The starting design is a 90-residue minibinder that lays its second helix and part of a sheet against a DUF934 domain-containing protein from Erythrobacteraceae.

Target: MPLLDAKGLTQDEATFVELDALDSVLCDRGPGDRIGVQVPAEADGESLARGASRADLIAITFEKTGNGRIFSLAETLRQRGYRGTIRVVGPLIPDQFAFALACGIDQVEITEEHLARQPLEQWRAAAATITRTYVGPDGIFARRAQARKAERGAA

Starting binder: MSLEEQIDERFEEIKNEYSDEMDDDQFEFLRFIKRRIKREKRKFFDDLDDDDPFIFSFPLFLDSEEGDYYKIFRFILRPDGVEISHSSHS

Modelled complex:
Amino acid sequence: MPLLDAKGLTQDEATFVELDALDSVLCDRGPGDRIGVQVPAEADGESLARGASRADLIAITFEKTGNGRIFSLAETLRQRGYRGTIRVVGPLIPDQFAFALACGIDQVEITEEHLARQPLEQWRAAAATITRTYVGPDGIFARRAQARKAERGAA
Amino acid sequence: MSLEEQIDERFEEIKNEYSDEMDDDQFEFLRFIKRRIKREKRKFFDDLDDDDPFIFSFPLFLDSEEGDYYKIFRFILRPDGVEISHSSHS
């Protein structure tokens, strides 16, 4: 499935495990192995922030474009100090992309059929509408002090 | 009226106008957005300027009898008040 970040199409391979297996897998992994967990958008943000803090990537899955829980979950993760990659997997549209990046979401995974309907130029145009840098809940203040995260991490 | 009270009023206007087209997930999303815009406003209060307002935008997905659609709302915060505008998309 196509993967998008603030710069366009990208690749980011990770081994996904269940949350309850994460500590065991991290204990046994080799250097450079990239371990992720996949959770539904309805996951409890506080529990996830504690349990997945050491995952390299958290993938949040959702089925409906209108499911706003992906944004609040991502914000909770960032507020609790999660520094890994946050991916959303599902029918996000370009009009949501700037807001997703502002909430601390780094990557969007969509179907090939979806990308054919809303091609890369729409996603690039959406990303370019971010004239003020956001980092999760930190907003403009974080842009001045920590702009690297919102500009470089999301771009 | 304070900016926070004006923010509250604008979200009540959205809820009153569109509640018949919203499910529980959309009401929870509006609550999240309201909390977030107030947090952002507190961080940027000293930076607000009539010539350089703080603009906060979000999509709200709605379910009408004619099919699903969404509106992009724009909140424009200035030292003297909060304005909203919106556009519909499908």

On binder helix 2, F29, F32 and I33 cover a hydrophobic patch around target F71 and F99. Beside them, binder D25 and E28 form salt bridges with target R69, as binder R36 and R39 do with target E75. From the sheet, binder F61 and Y70 meet target I93. All structures and binding effects here are computed, not measured, and may be mistaken.

Each design alters the parent sequence, the best binder so far. Residues belong to the binder unless labelled as the target's.

The first design is E40D+P59K. Loop residue E40 grazes target G136, and P59, on strand 1, rests against target Q96. Predicted affinity decreases sharply, and no reliable binding pose emerges. Lysine may fit poorly where compact proline sat, but either substitution could be responsible.

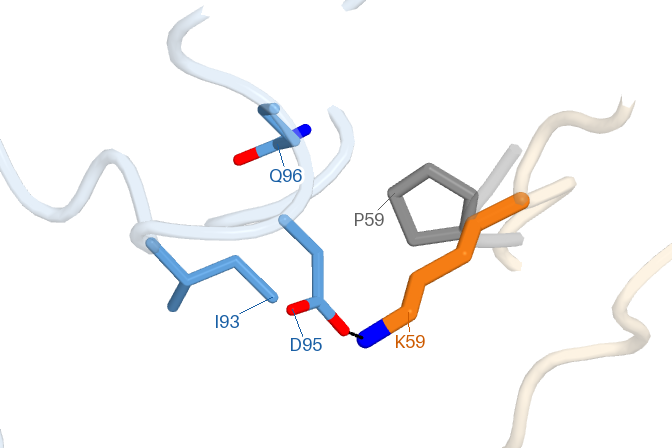
P59K near target I93, D95 and Q96, with the old side chain gray, the new one orange and target residues blue. Throughout, dashed lines are the polar contacts of just the one model drawn; the description keeps to bonds found in a majority of the models.

D25W+F44L+F61H changes a salt bridge to target R69, a helix 3 contact with target F141, and a strand 1 ring lying against target T65, G66, I93 and Q96. This design is expected to be a much weaker binder. It cannot be placed with confidence, perhaps because a charge pair and hydrophobic surface are lost together.

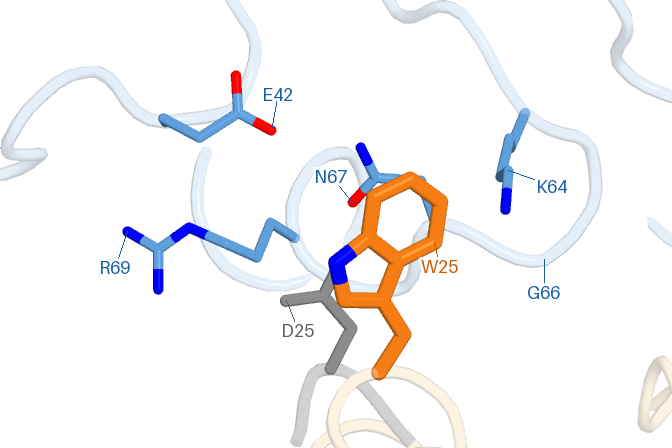
D25W beside target K64, G66, N67 and R69.

In F32H+E40T, the loop position near target G136 changes along with F32, which touches target F71, S72, E75, F99 and C103. The pair comes out far behind in the prediction, with no dependable pose. Histidine is smaller and more polar than phenylalanine and probably suits this patch less well.

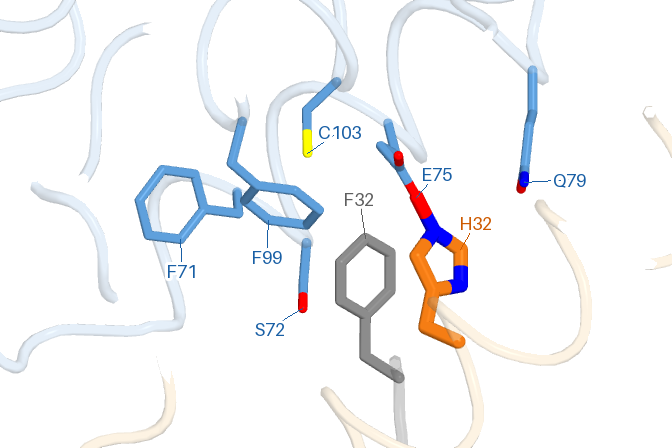
F32H among target F71, S72, E75, F99 and C103.

F29H+F54N replaces two rings: F29 sits against target G68, F71 and F99, while F54, on strand 1, brushes target Y134. Predicted affinity is essentially unchanged, and the parent sequence stays. In a shifted pose, H29 still meets both target phenylalanines, N54 has no steady partner, F56 leaves target F99, and E40 nears the like-charged target E75. A flat histidine ring may preserve enough packing at position 29.

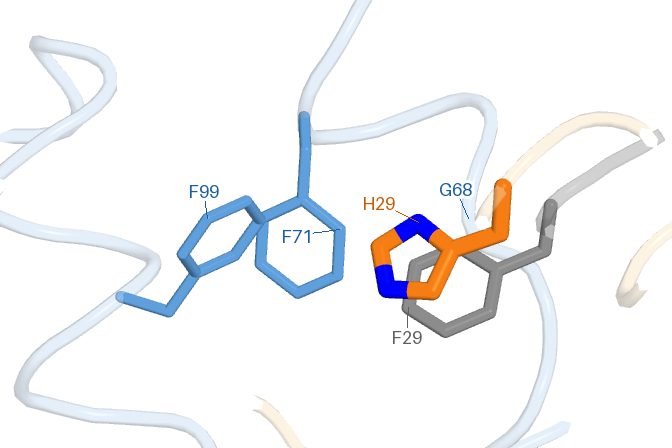
F29H with target G68, F71 and F99.

Next comes E40K+D47L+S57A. E40 and the strand 1 residue S57 only skim target G136 and F99, respectively, and D47, on helix 3, has no stable contact. Predicted affinity increases greatly, making this the parent sequence. L47 lies against target R144 and R148, K40 lightly touches target Y134, V135 and F141, and A57 still skims target F99, which F56 no longer packs against. Added packing or reduced negative charge could help, though the three substitutions cannot be separated here.

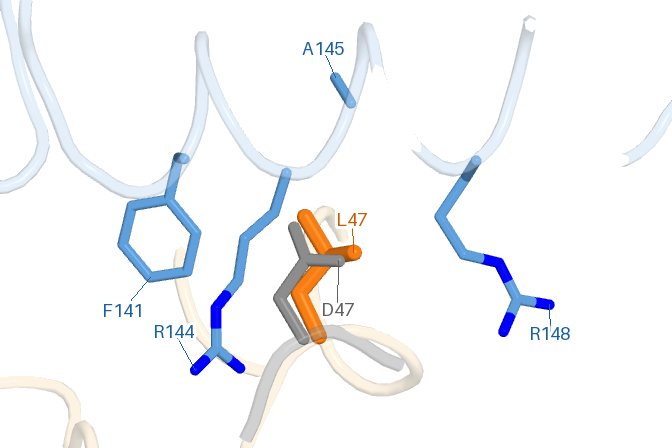
D47L near target F141, R144, A145 and R148, with the old binder laid onto the new pose.

F29S+R36Q+R39E alters helix 2, where F29 covers the hydrophobic patch, both arginines pair with target E75, and R36 also hydrogen-bonds to the backbone of target A102. The design falls far behind in the prediction and has no credible pose. Likely causes are the missing ring and the loss of both positive charges, with an acid now facing an acid.

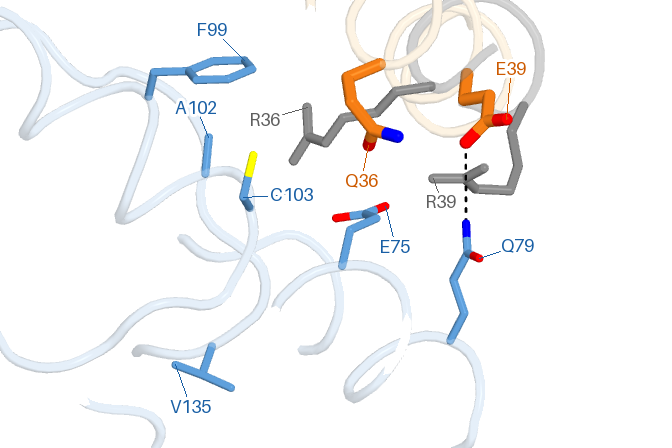
R36Q and R39E around target E75, F99 and A102.

F32V+P59Q+R74Y changes the ring between target F71 and F99, a proline just touching target D95 and Q96, and a strand 2 arginine without a steady partner. A much weaker binder is expected, and its placement is uncertain. Valine probably cannot fill the space F32 occupies, and its branched shape is less favorable in a helix.

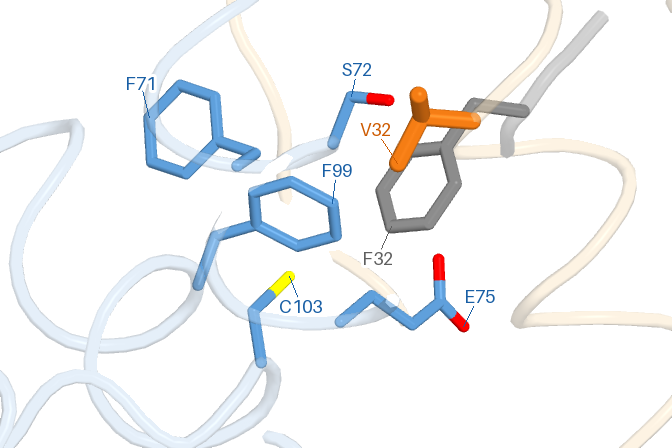
F32V facing target F71, S72, E75, F99 and C103.

In L47E+I55V, the leucine lies along target R144 and R148, and the strand 1 isoleucine grazes target R132 and Y134. The prediction is about level, so neither substitution is kept. E47 contacts target F141 and forms a salt bridge with target R148, while V55 stays peripheral. A charge pair may compensate for the leucine's packing.

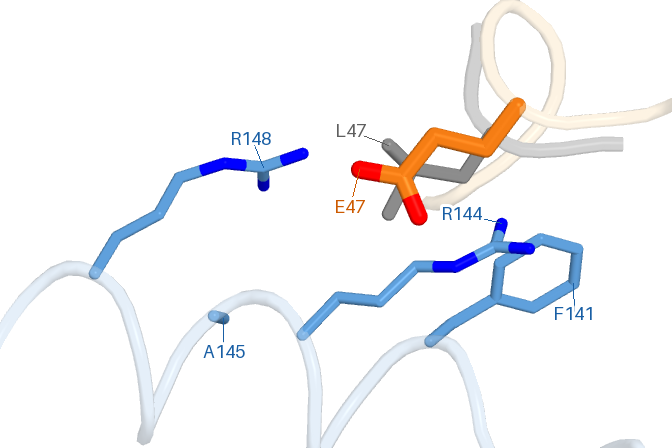
L47E beside target F141, R144, A145 and R148.

P59L+D68P replaces the proline at the edge of target D95 and Q96, and a strand 2 aspartate with no lasting target contact. This design comes out ahead in the prediction and becomes the parent sequence. L59 rests against target D95, while P68 gains no partner. Leucine offers more reach and restores a backbone NH in the strand, although P68 could also contribute by stiffening the binder.

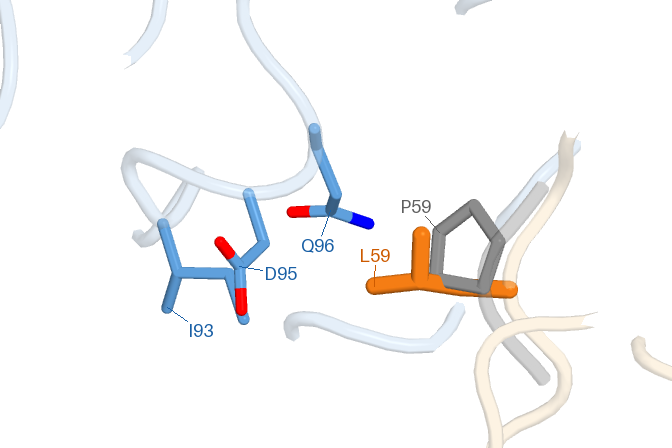
P59L next to target I93, D95 and Q96.

E28M+D49E+F61T alters the salt bridge to target R69, a loop aspartate paired with target R144, and the ring spanning target T65, G66, I93 and Q96. Predicted affinity decreases. M28 touches target R69 without a charge pair, E49 loses its partner, and T61 retains only target T65 and G66. The pose also shifts, separating F32 from target C103, so several losses may add up.

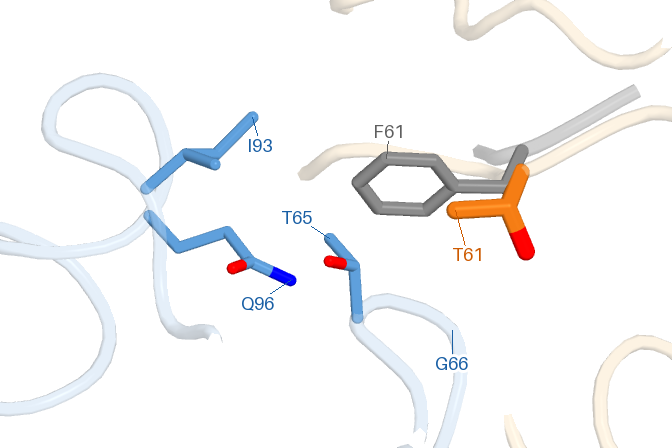
F61T with target T65, G66, I93 and Q96.

E28D+F32T shortens both the acid paired with target R69 and the side chain covering target F71, F99 and C103. The result is expected to be a far weaker binder, with no trustworthy pose. Histidine, valine and threonine at position 32 all accompany large losses, suggesting a need for a large hydrophobic ring, though none is tested alone.

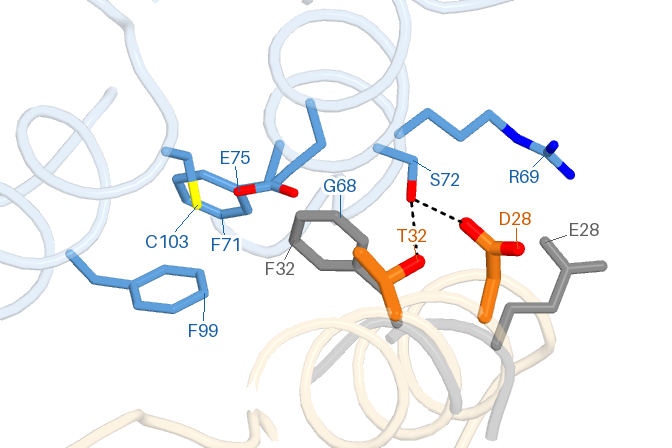
F32T and E28D near target R69, F71, F99 and C103.

E28K+F29Y+F54Y reverses a charge beside target R69 and adds hydroxyls to F29, on the hydrophobic patch, and F54, which now lies against target F141. It comes out behind in the prediction. K28 sits near target R69, where repulsion is likely. Y29 keeps target G68 and F71 but loses target F99, while Y54 holds its contact.

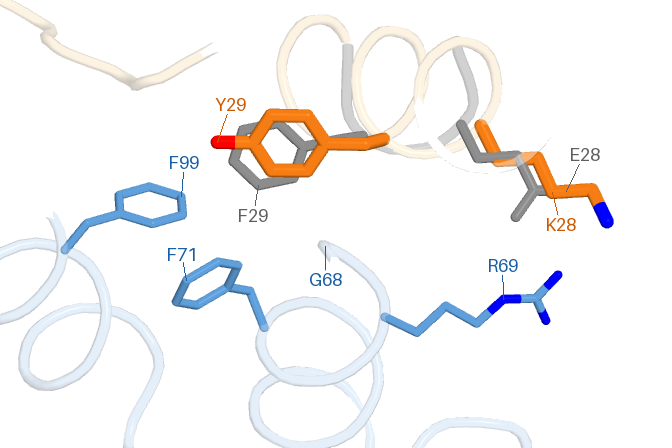
F29Y and E28K beside target G68, R69, F71 and F99.

F29Y+R39Y+L47W combines the same change on the patch with substitutions at R39, paired with target E75, and L47, now against target A145 and R148. Predicted affinity decreases steeply. Y29 again misses target F99, Y39 has no steady contact, W47 moves to target F141, and F44 picks up target V135. The new packing apparently cannot repay the lost salt bridge and ring contact.

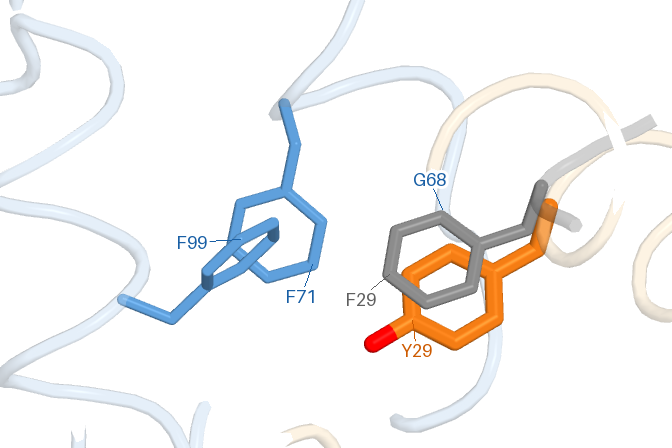
F29Y facing target G68, F71 and F99.

L59P+I72V restores proline where leucine meets target D95 and trims a strand 2 residue that only brushes the same aspartate. A weaker binder is expected. P59 contacts target Q96, V72 meets target D95, and R36 gains target C103, but E28 loses its salt bridge to target R69. With P68 still present, this supports a role for L59, although I72V clouds the comparison.

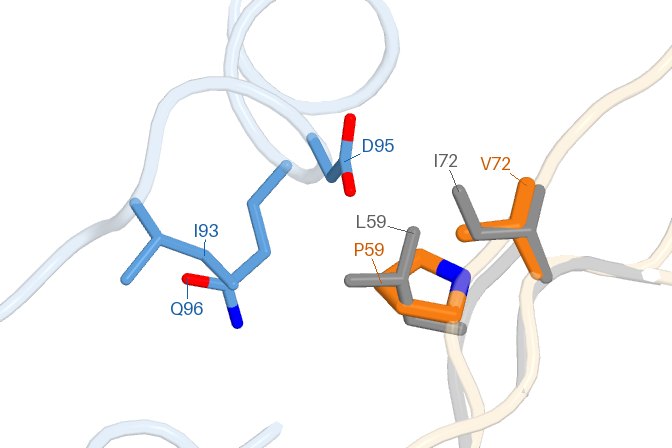
L59P and I72V near target I93, D95 and Q96.

L47D+I55V+I84V changes the leucine against target A145 and R148, an isoleucine skimming target R132 and T133, and a strand 3 residue with no regular target contact. Predicted affinity holds about steady, and the parent sequence is retained. Neither D47 nor V84 has a stable partner, and V55 grazes target T133. The contacts do not explain why losing the leucine costs so little. The earlier gain may owe more to E40K or S57A than to D47L.

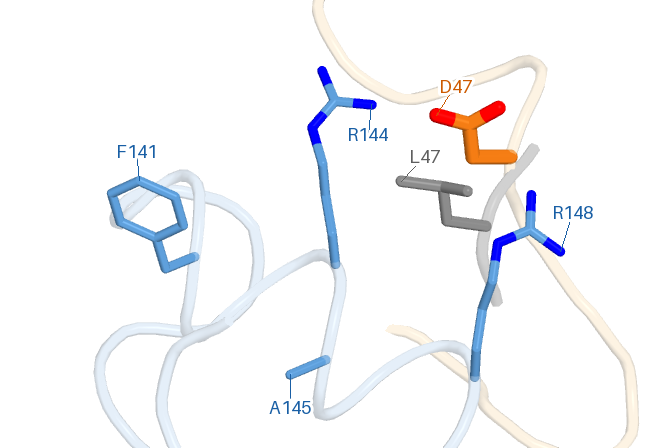
L47D with target F141, R144, A145 and R148.

The best design overall carries E40K+D47L+S57A+P59L+D68P. It has a confidently modelled interface and is expected to be a much stronger binder than the start.

Final binder: MSLEEQIDERFEEIKNEYSDEMDDDQFEFLRFIKRRIKRKKRKFFDLLDDDDPFIFAFLLFLDSEEGPYYKIFRFILRPDGVEISHSSHS

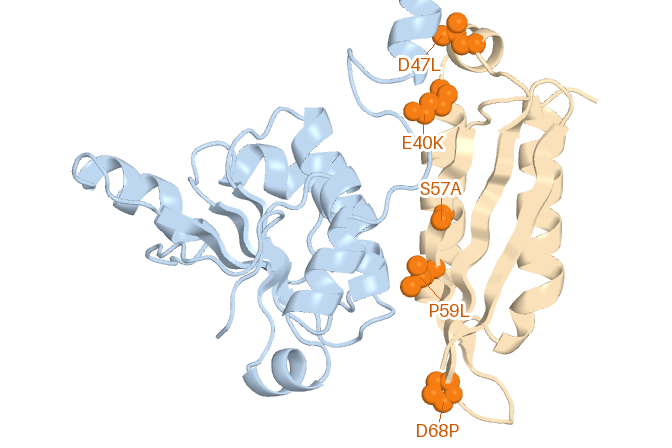
The final complex, with the target pale blue, the binder pale orange and side chains that differ from the start as orange spheres.

For this target, the predictions favor a helix that covers target F71 and F99 with phenylalanine at position 32 and a ring at 29, where histidine appears tolerated and tyrosine less so. They favor complementary charges around it: acids at 25 and 28 for target R69, and arginines at 36 and 39 for target E75. On the sheet, the preferred design places L59, F61 and Y70 around target I93, D95 and Q96. It also sets F44, L48 and F54 against target F141 and pairs D49 and D52 with target R144, while position 47 accepts leucine or an acid. Because substitutions come in groups, these preferences are inferences, but the predictions argue against small or polar residues at 32 and 61, proline at 59, and removing or reversing the charges that flank the hydrophobic patch.